Antibody Fv variants against a bacterial stress-response A/B barrel domain-containing protein

Target, a stress-response A/B barrel domain-containing protein: MIEHIVLLAWKEGTPHAEQERLLRELLALKEQIPGIVSVSGGENFSARSQGYHHGFLVTFKDRASLDAYGPHKAHQRVVAQLQPVLQSILVLDFERATE

Starting Fv, with each chain numbered sequentially: VH: QITLKESGPTLVKPTQTLTLTCTVSGFSLTDYEVHWIRQPPGKALEWLGVILSGGETDYNAAFMSRLTITKDNSKNQVVLTMNNMDPVDTATYYCARLIYFSPEENYWGQGTLVTVSS VL: DIQMTQSPSSLSASVGDRVTITCKASQDIFFILAWYQQKPGKAPKLLIYDASNRQTGVPDRFSGSGYGTDFTFTISSLQPEDIATYFCQQDFLLPYTFGQGTKLEIK

Here is the predicted structure of the unmutated complex.
Amino acid sequence: MIEHIVLLAWKEGTPHAEQERLLRELLALKEQIPGIVSVSGGENFSARSQGYHHGFLVTFKDRASLDAYGPHKAHQRVVAQLQPVLQSILVLDFERATE
Amino acid sequence: QITLKESGPTLVKPTQTLTLTCTVSGFSLTDYEVHWIRQPPGKALEWLGVILSGGETDYNAAFMSRLTITKDNSKNQVVLTMNNMDPVDTATYYCARLIYFSPEENYWGQGTLVTVSS
Amino acid sequence: DIQMTQSPSSLSASVGDRVTITCKASQDIFFILAWYQQKPGKAPKLLIYDASNRQTGVPDRFSGSGYGTDFTFTISSLQPEDIATYFCQQDFLLPYTFGQGTKLEIK
Repeated sequence: MIEHIVLLAWKEGTPHAEQERLLRELLALKEQIPGIVSVSGGENFSARSQGYHHGFLVTFKDRASLDAYGPHKAHQRVVAQLQPVLQSILVLDFERATE
Repeated sequence: QITLKESGPTLVKPTQTLTLTCTVSGFSLTDYEVHWIRQPPGKALEWLGVILSGGETDYNAAFMSRLTITKDNSKNQVVLTMNNMDPVDTATYYCARLIYFSPEENYWGQGTLVTVSS
Repeated sequence: DIQMTQSPSSLSASVGDRVTITCKASQDIFFILAWYQQKPGKAPKLLIYDASNRQTGVPDRFSGSGYGTDFTFTISSLQPEDIATYFCQQDFLLPYTFGQGTKLEIK
């Protein structure tokens, strides 16, 4: 299982409804791209946010599924919509630790 | 050791169809995408398209009307087909394993020069 | 499509010189930019990924910086073996796009 975490910081003035719409587009990728086990995401309510407004988590069945997700047309379409309104991103990719 | 190698004709006449084969080793085409990129002499590289591990393709809009990328996973081969070749299509053609989220793990073939002339 | 504009198109420098090449993206690509070295008749060789990370085996005289649209590639002390063409690539959105290249020569 591969975990793909993305933190999103929106440009100042990006309407909250636009932020939520784009998050829903990211969540909807599960139905369009093979190899996704689960998706989740939401608004960051932590005081220790460092300016990141939303988090997005994708669980992939394997590394190959993560790698195919990047260039996938559906993902590229959402990324193109994010580009004009995103201030910054932070990405974490890891394999689940075992006990 | 990961390798990619392009093979095919080095001379093509205008209007003919180019077929190039990329033979890969050290990784499975069921796990990784392969990109095609070309470089006209003395000019910038141009991305042509990609075939994903699952077989889906995406093409540069400038070439999509005459470009097809296919693969045979069992033969470790990716095939570029480009119709209606023109002298401006003279370039070195590369296949490459480029990983979107892990750019440090990229591998390029040595390239093959294709000349299009009468 | 994201256009990559690179400057200068050619550069002549002496061994030991500091060399700087710039690349400008037509749209925000954040940090998602690579720098390549290409010698005649050879495939491109990745030097820098994600704007500032050196690839394994690349000498520390090669460095990169930038975020957003403006990026800089630097060779801190030019060596004779650094004769090549250098170019940037954005790998943020398909289609991938490349700078026109900077031909580096030793004078």

All structures and outcomes described here are computed from a structural model and have not been verified by measurement.

Step 1. The mutation is F to L at light-chain position 92, in CDR-L3, where the phenylalanine rests against V79 and Q83 on a target helix. The variant is predicted to engage the target far less strongly than the starting design does, and is dropped. The model cannot place it reliably, so there are no contacts to explain the loss in this sequence background.

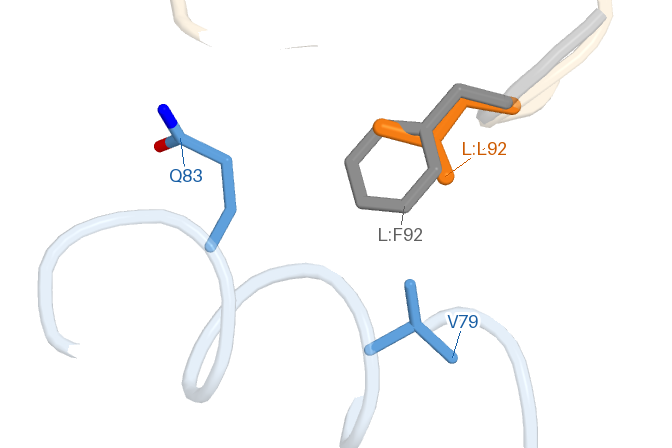
Light-chain F to L at position 92, overlaid on the earlier design's pose, with the old side chain in gray, the new one in orange and target V79 and Q83 in blue. The close-ups each come from a single predicted structure, whose polar contacts are dashed; some don't hold up in repeat predictions, and the text doesn't count them.

Step 2. The mutation is L to H at light-chain position 93, in CDR-L3, where the leucine lies against target V79 and A80. Histidine makes predicted binding much weaker, and leucine stays. No dependable binding mode emerges, but a polar ring is plausibly a poor partner for these two nonpolar side chains.

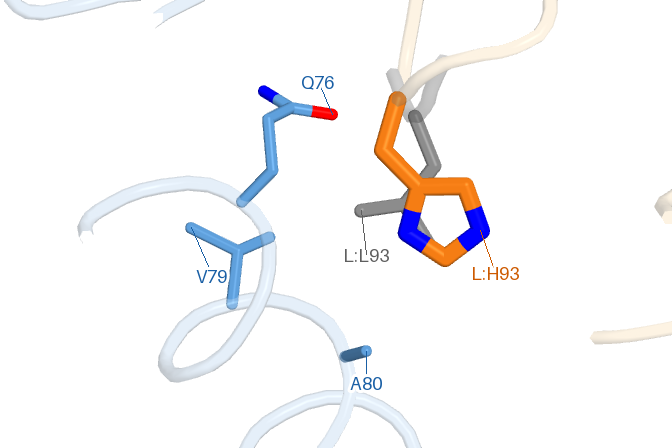
Light-chain L to H at position 93, overlaid on the earlier design's pose, with target Q76, V79 and A80.

Step 3. The mutation is L to F at heavy-chain position 52, in CDR-H2, where the leucine contacts P71 in a target loop. The outcome is a predicted loss of binding, so the mutation is not kept. The phenylalanine reaches target H72 as well as P71, and heavy-chain Y100 also comes to rest on that proline. These added contacts do not explain the loss.

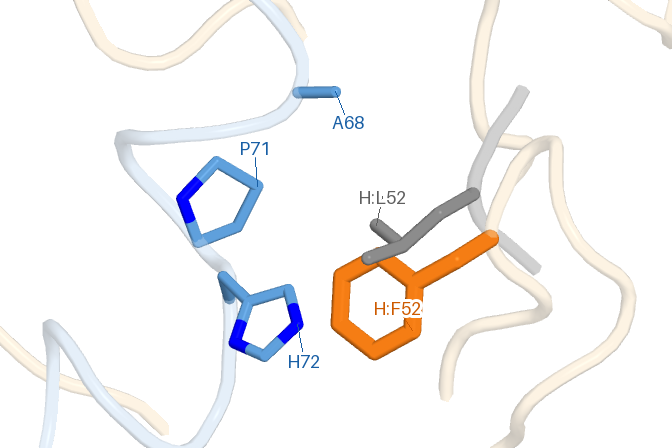
Heavy-chain L to F at position 52, with target A68, P71 and H72.

Step 4. Two light-chain mutations are combined: F to Y at position 92 and L to M at position 93. The original pair covers target V79, A80 and Q83. The double variant is expected to engage the target far less strongly than the starting design, which remains the best design so far. Its placement is uncertain, and the cost could come from the added hydroxyl, the more flexible methionine or both.

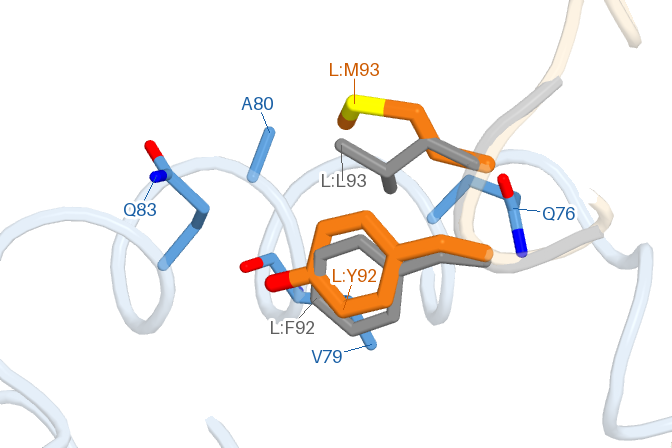
Light-chain F to Y at position 92 and L to M at position 93, overlaid on the earlier design's pose, with target Q76, V79, A80 and Q83.

Step 5. Two heavy-chain mutations are combined: E to W at position 33, in CDR-H1, and E to D at position 105, in CDR-H3. The first glutamate only grazes target D67 and P71, while the second forms a salt bridge with target R63. Together the mutations make computed binding much weaker, and neither is kept. No reliable complex results. Tryptophan may be too bulky, or aspartate too short for the salt bridge, but the two effects cannot be separated.

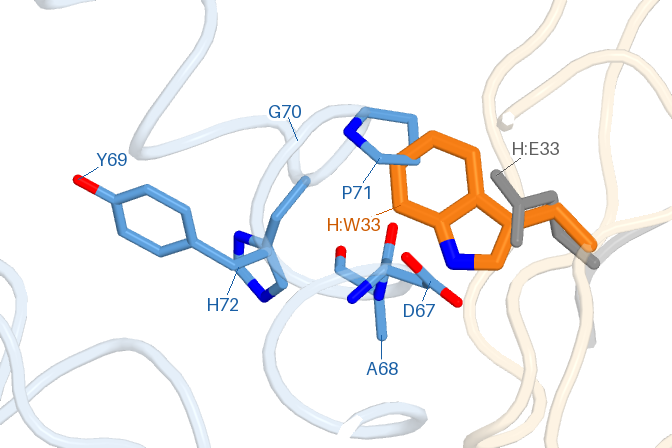
Heavy-chain E to W at position 33, overlaid on the earlier design's pose, with target residues D67 through H72.

Step 6. The mutation is F to Y at light-chain position 31, in CDR-L1, where the phenylalanine sits on I89 in a target strand. The outcome is a predicted gain in binding, and the variant becomes the best design so far. The tyrosine makes only glancing contact with target I89 and V91, so packing does not account for the gain. Its hydroxyl may suit a partly exposed site.

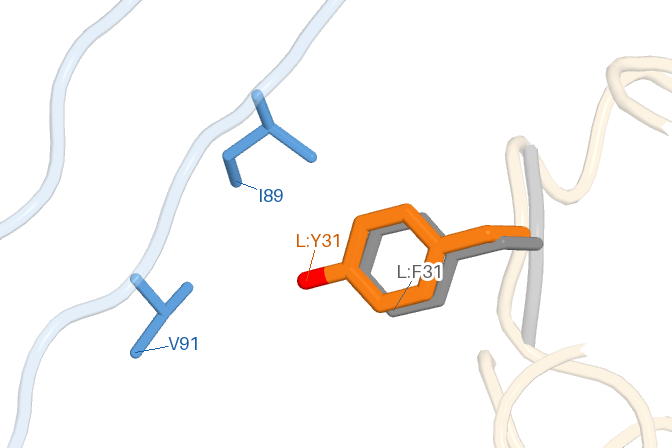
Light-chain F to Y at position 31, with target I89 and V91.

Step 7. The mutation is E to Y at heavy-chain position 33, where the glutamate makes little contact with target D67 and P71. The variant is predicted to engage the target more strongly than the best design so far, and is carried forward. The tyrosine hydrogen-bonds to the backbone of target D67 and lies against D67, A68 and P71, although light-chain framework residue Y67 loses its contact with target S88. The gain may reflect the new contacts, the removal of a negative charge near target D67, or both.

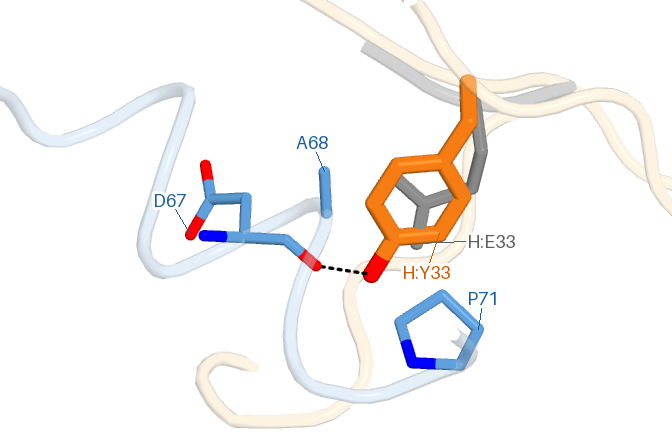
Heavy-chain E to Y at position 33, with target D67, A68 and P71.

Step 8. The mutation is Y to S at heavy-chain position 100, in CDR-H3, where the tyrosine lies over target G70. Serine makes modelled binding much weaker and is discarded. It only brushes target G70 and P71. Heavy-chain Y33 also loses its hydrogen bond and packing with target D67, and heavy-chain L52 loses target P71. Glycine leaves backbone open for a ring to cover, and serine is probably too small to do so or to support the neighboring contacts.

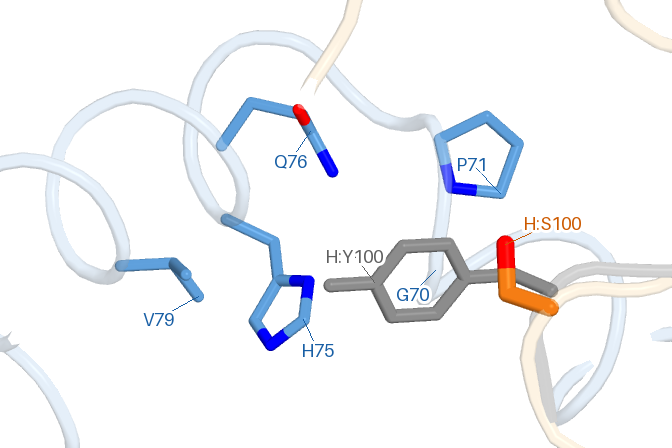
Heavy-chain Y to S at position 100, with target G70, P71, H75, Q76 and V79.

Step 9. The mutation is Y to K at heavy-chain position 33, where the tyrosine contacts target D67, A68 and P71 and hydrogen-bonds to the D67 backbone. The outcome is a large predicted loss of binding, and lysine is not adopted. It keeps the hydrogen bond and adds a salt bridge to target D67, but gives up A68. In the heavy chain, I99, Y100 and F101 lose packing with target D67, G70 and H4, respectively, while Y100 gains a backbone hydrogen bond to target D67 and F101 meets target R63. The salt bridge apparently cannot compensate for this rearrangement of CDR-H3.

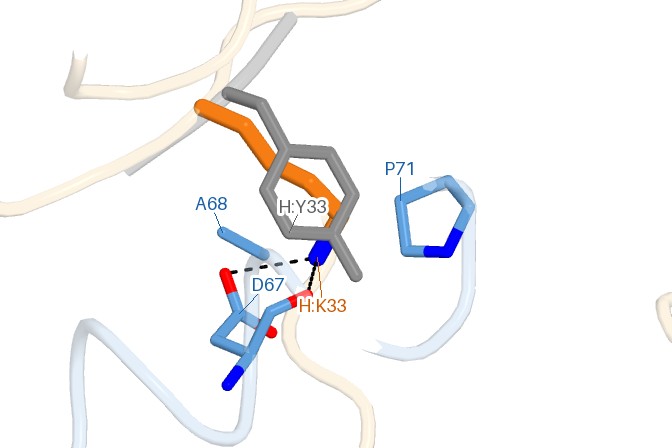
Heavy-chain Y to K at position 33, with target D67, A68 and P71.

Step 10. The mutation is Y to E at heavy-chain position 100, replacing the ring over target G70. The variant is computed to engage the target far less strongly than the best design so far, and is set aside. Its bound arrangement is too uncertain to interpret, but losing the ring and bringing a negative charge near target D67 are both plausible costs.

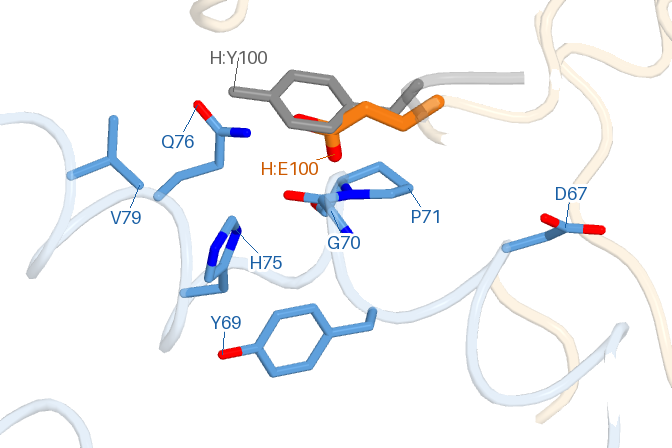
Heavy-chain Y to E at position 100, with target D67, Y69, G70, P71, H75, Q76 and V79.

Step 11. The mutation is L to G at light-chain position 93, removing the side chain that meets target V79 and A80. Glycine makes predicted binding much weaker, so leucine is retained. The glycine scarcely reaches target Q76, and heavy-chain F101 loses contact with target H75. Lost nonpolar packing is the likely cause, perhaps compounded by a more flexible loop.

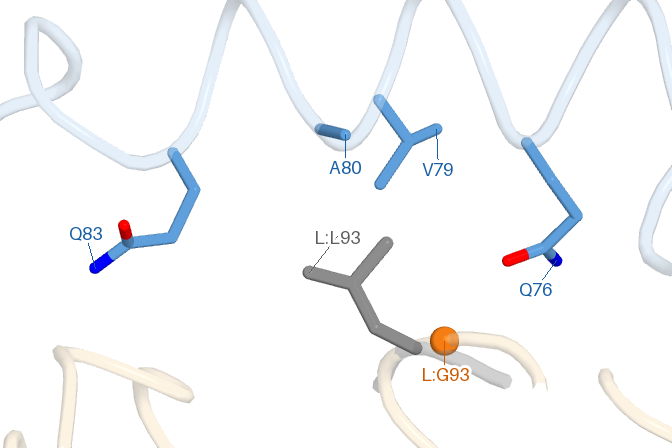
Light-chain L to G at position 93, with target Q76, V79, A80 and Q83.

Step 12. Two heavy-chain mutations are made in CDR-H2: E to D at position 56 and D to E at position 58. The original glutamate skims target P34 and H72, and the aspartate rests against target K73. The outcome is no real change in predicted binding, and the pair is not carried forward. Heavy-chain D56 stays in marginal contact with target H72, while heavy-chain E58 still meets target K73 and adds a hydrogen bond to its backbone. Both mutations preserve charge, which may explain the tolerance, although opposing effects could also cancel.

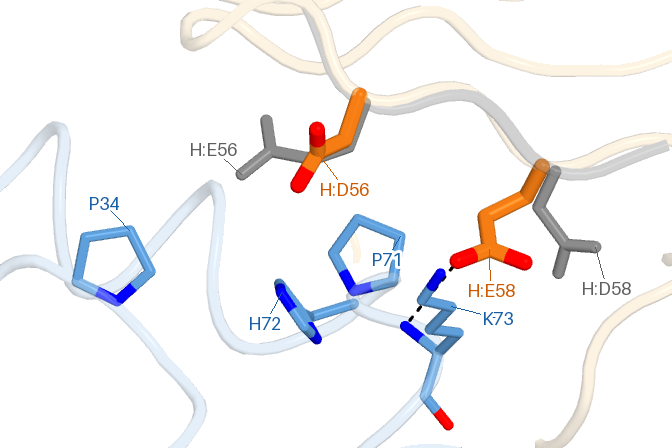
Heavy-chain E to D at position 56 and D to E at position 58, with target P34, P71, H72 and K73.

Step 13. The mutation is Y to W at heavy-chain position 100, enlarging the ring that covers target G70. The variant is predicted to engage the target far less strongly than the best design so far, and is dropped. Tryptophan contacts target H4, L66, Y69, G70, P71 and H75, with a backbone hydrogen bond to D67, and heavy-chain Y33 gains a hydrogen bond to the same aspartate. However, heavy-chain F101 leaves target H4, Y69 and G70 for R63 and D67. The larger ring seems to displace its neighbor from a site that phenylalanine fills better.

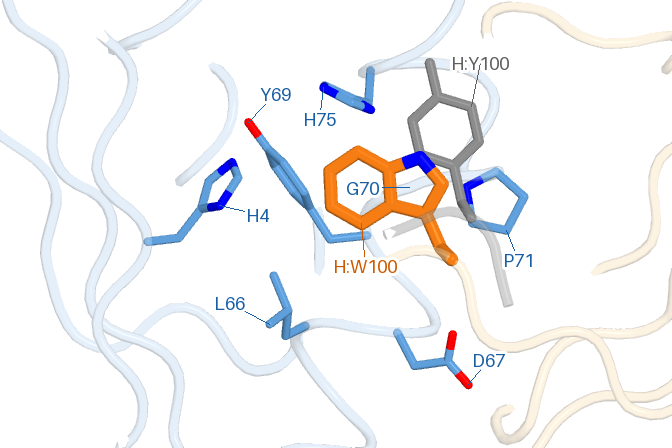
Heavy-chain Y to W at position 100, with target H4, L66, D67, Y69, G70, P71 and H75.

Step 14. The mutation is D to F at heavy-chain position 31, in CDR-H1, where the aspartate lightly touches A64 on a target helix. Phenylalanine makes modelled binding weaker and is not kept. The ring settles against target A64, but heavy-chain F101 loses target H75, suggesting that contact at the rim comes at the expense of the central fit.

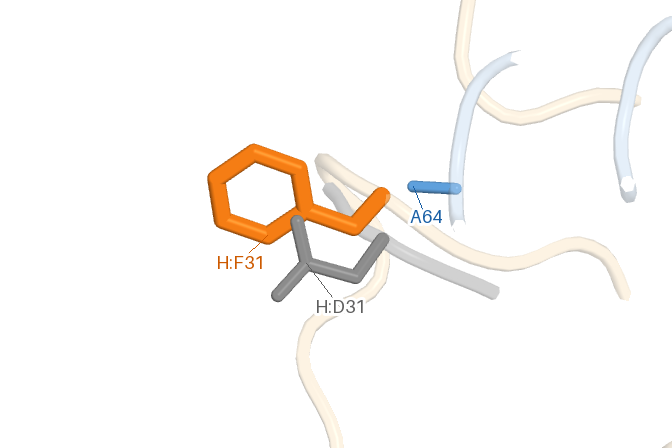
Heavy-chain D to F at position 31, with target A64.

Step 15. The mutations are Y to S at heavy-chain position 33 and F to L at light-chain position 92. The tyrosine contacts target D67, A68 and P71 and hydrogen-bonds to the D67 backbone, while the phenylalanine meets target V79 and Q83. The outcome is a predicted gain in binding, and both mutations are kept. Serine retains only faint contact with the tyrosine's partners, whereas leucine preserves both of the phenylalanine's contacts. Heavy-chain Y100 now reaches target H75, light-chain Y31 rests on target I89, and light-chain D28 forms a salt bridge with target K11, although light-chain F30 loses target S88. The smaller side chains may let the Fv settle differently. Neither can be credited alone, and the contrast with step 1 suggests that this leucine's effect depends on the surrounding sequence.

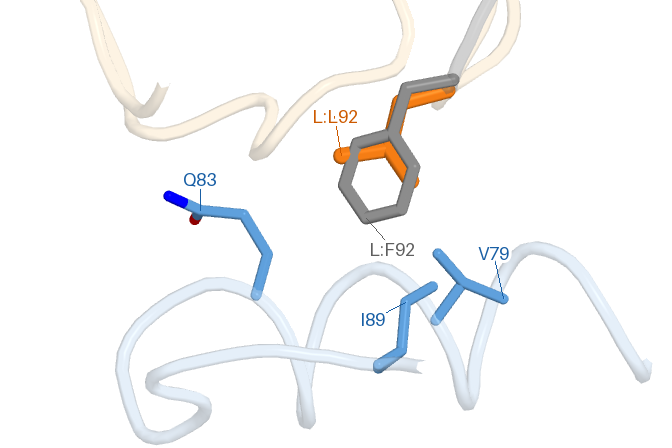
Light-chain F to L at position 92, with target V79, Q83 and I89.

The best design overall comes from step 15 and differs from the start by heavy-chain S33 and light-chain Y31 and L92. It has a confidently modelled interface and is predicted to bind far more strongly than the starting design.

Final Fv: VH: QITLKESGPTLVKPTQTLTLTCTVSGFSLTDYSVHWIRQPPGKALEWLGVILSGGETDYNAAFMSRLTITKDNSKNQVVLTMNNMDPVDTATYYCARLIYFSPEENYWGQGTLVTVSS VL: DIQMTQSPSSLSASVGDRVTITCKASQDIFYILAWYQQKPGKAPKLLIYDASNRQTGVPDRFSGSGYGTDFTFTISSLQPEDIATYFCQQDLLLPYTFGQGTKLEIK

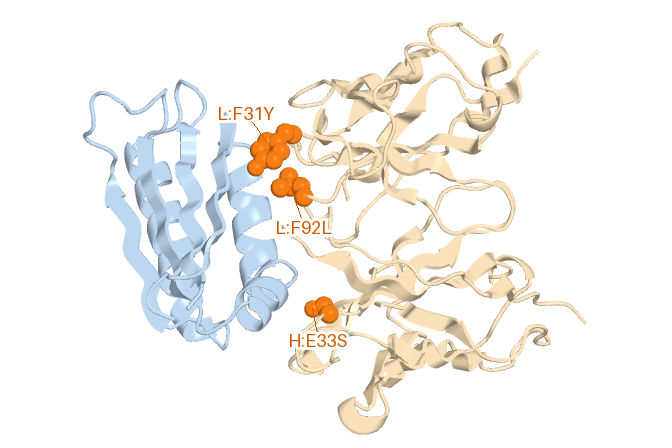
The whole final complex, with the target in pale blue, the binder in pale orange and side chains that differ from the start as orange spheres.

For this target, the predictions favor an aromatic center, with heavy-chain Y100 over target G70 and H75, and heavy-chain F101 against those residues and target H4, L66 and Y69. Beside it, light-chain leucines 92 to 94 cover target P71 and the helical face from Q76 to Q83, and tyrosine is preferred to phenylalanine at light-chain position 31, near target I89. Acidic heavy-chain E105 and light-chain D28 pair with target R63 and K11, respectively, though neither is tested alone. Heavy-chain position 33 fares best uncharged, as tyrosine or as serine together with light-chain L92.

The predictions disfavor a small, acidic or oversized residue at heavy-chain position 100, a charge at heavy-chain position 33, histidine or glycine at light-chain position 93, and phenylalanine at heavy-chain position 31 or 52. Overall, they favor preserving the fit of CDR-H3 over adding contacts that disturb it.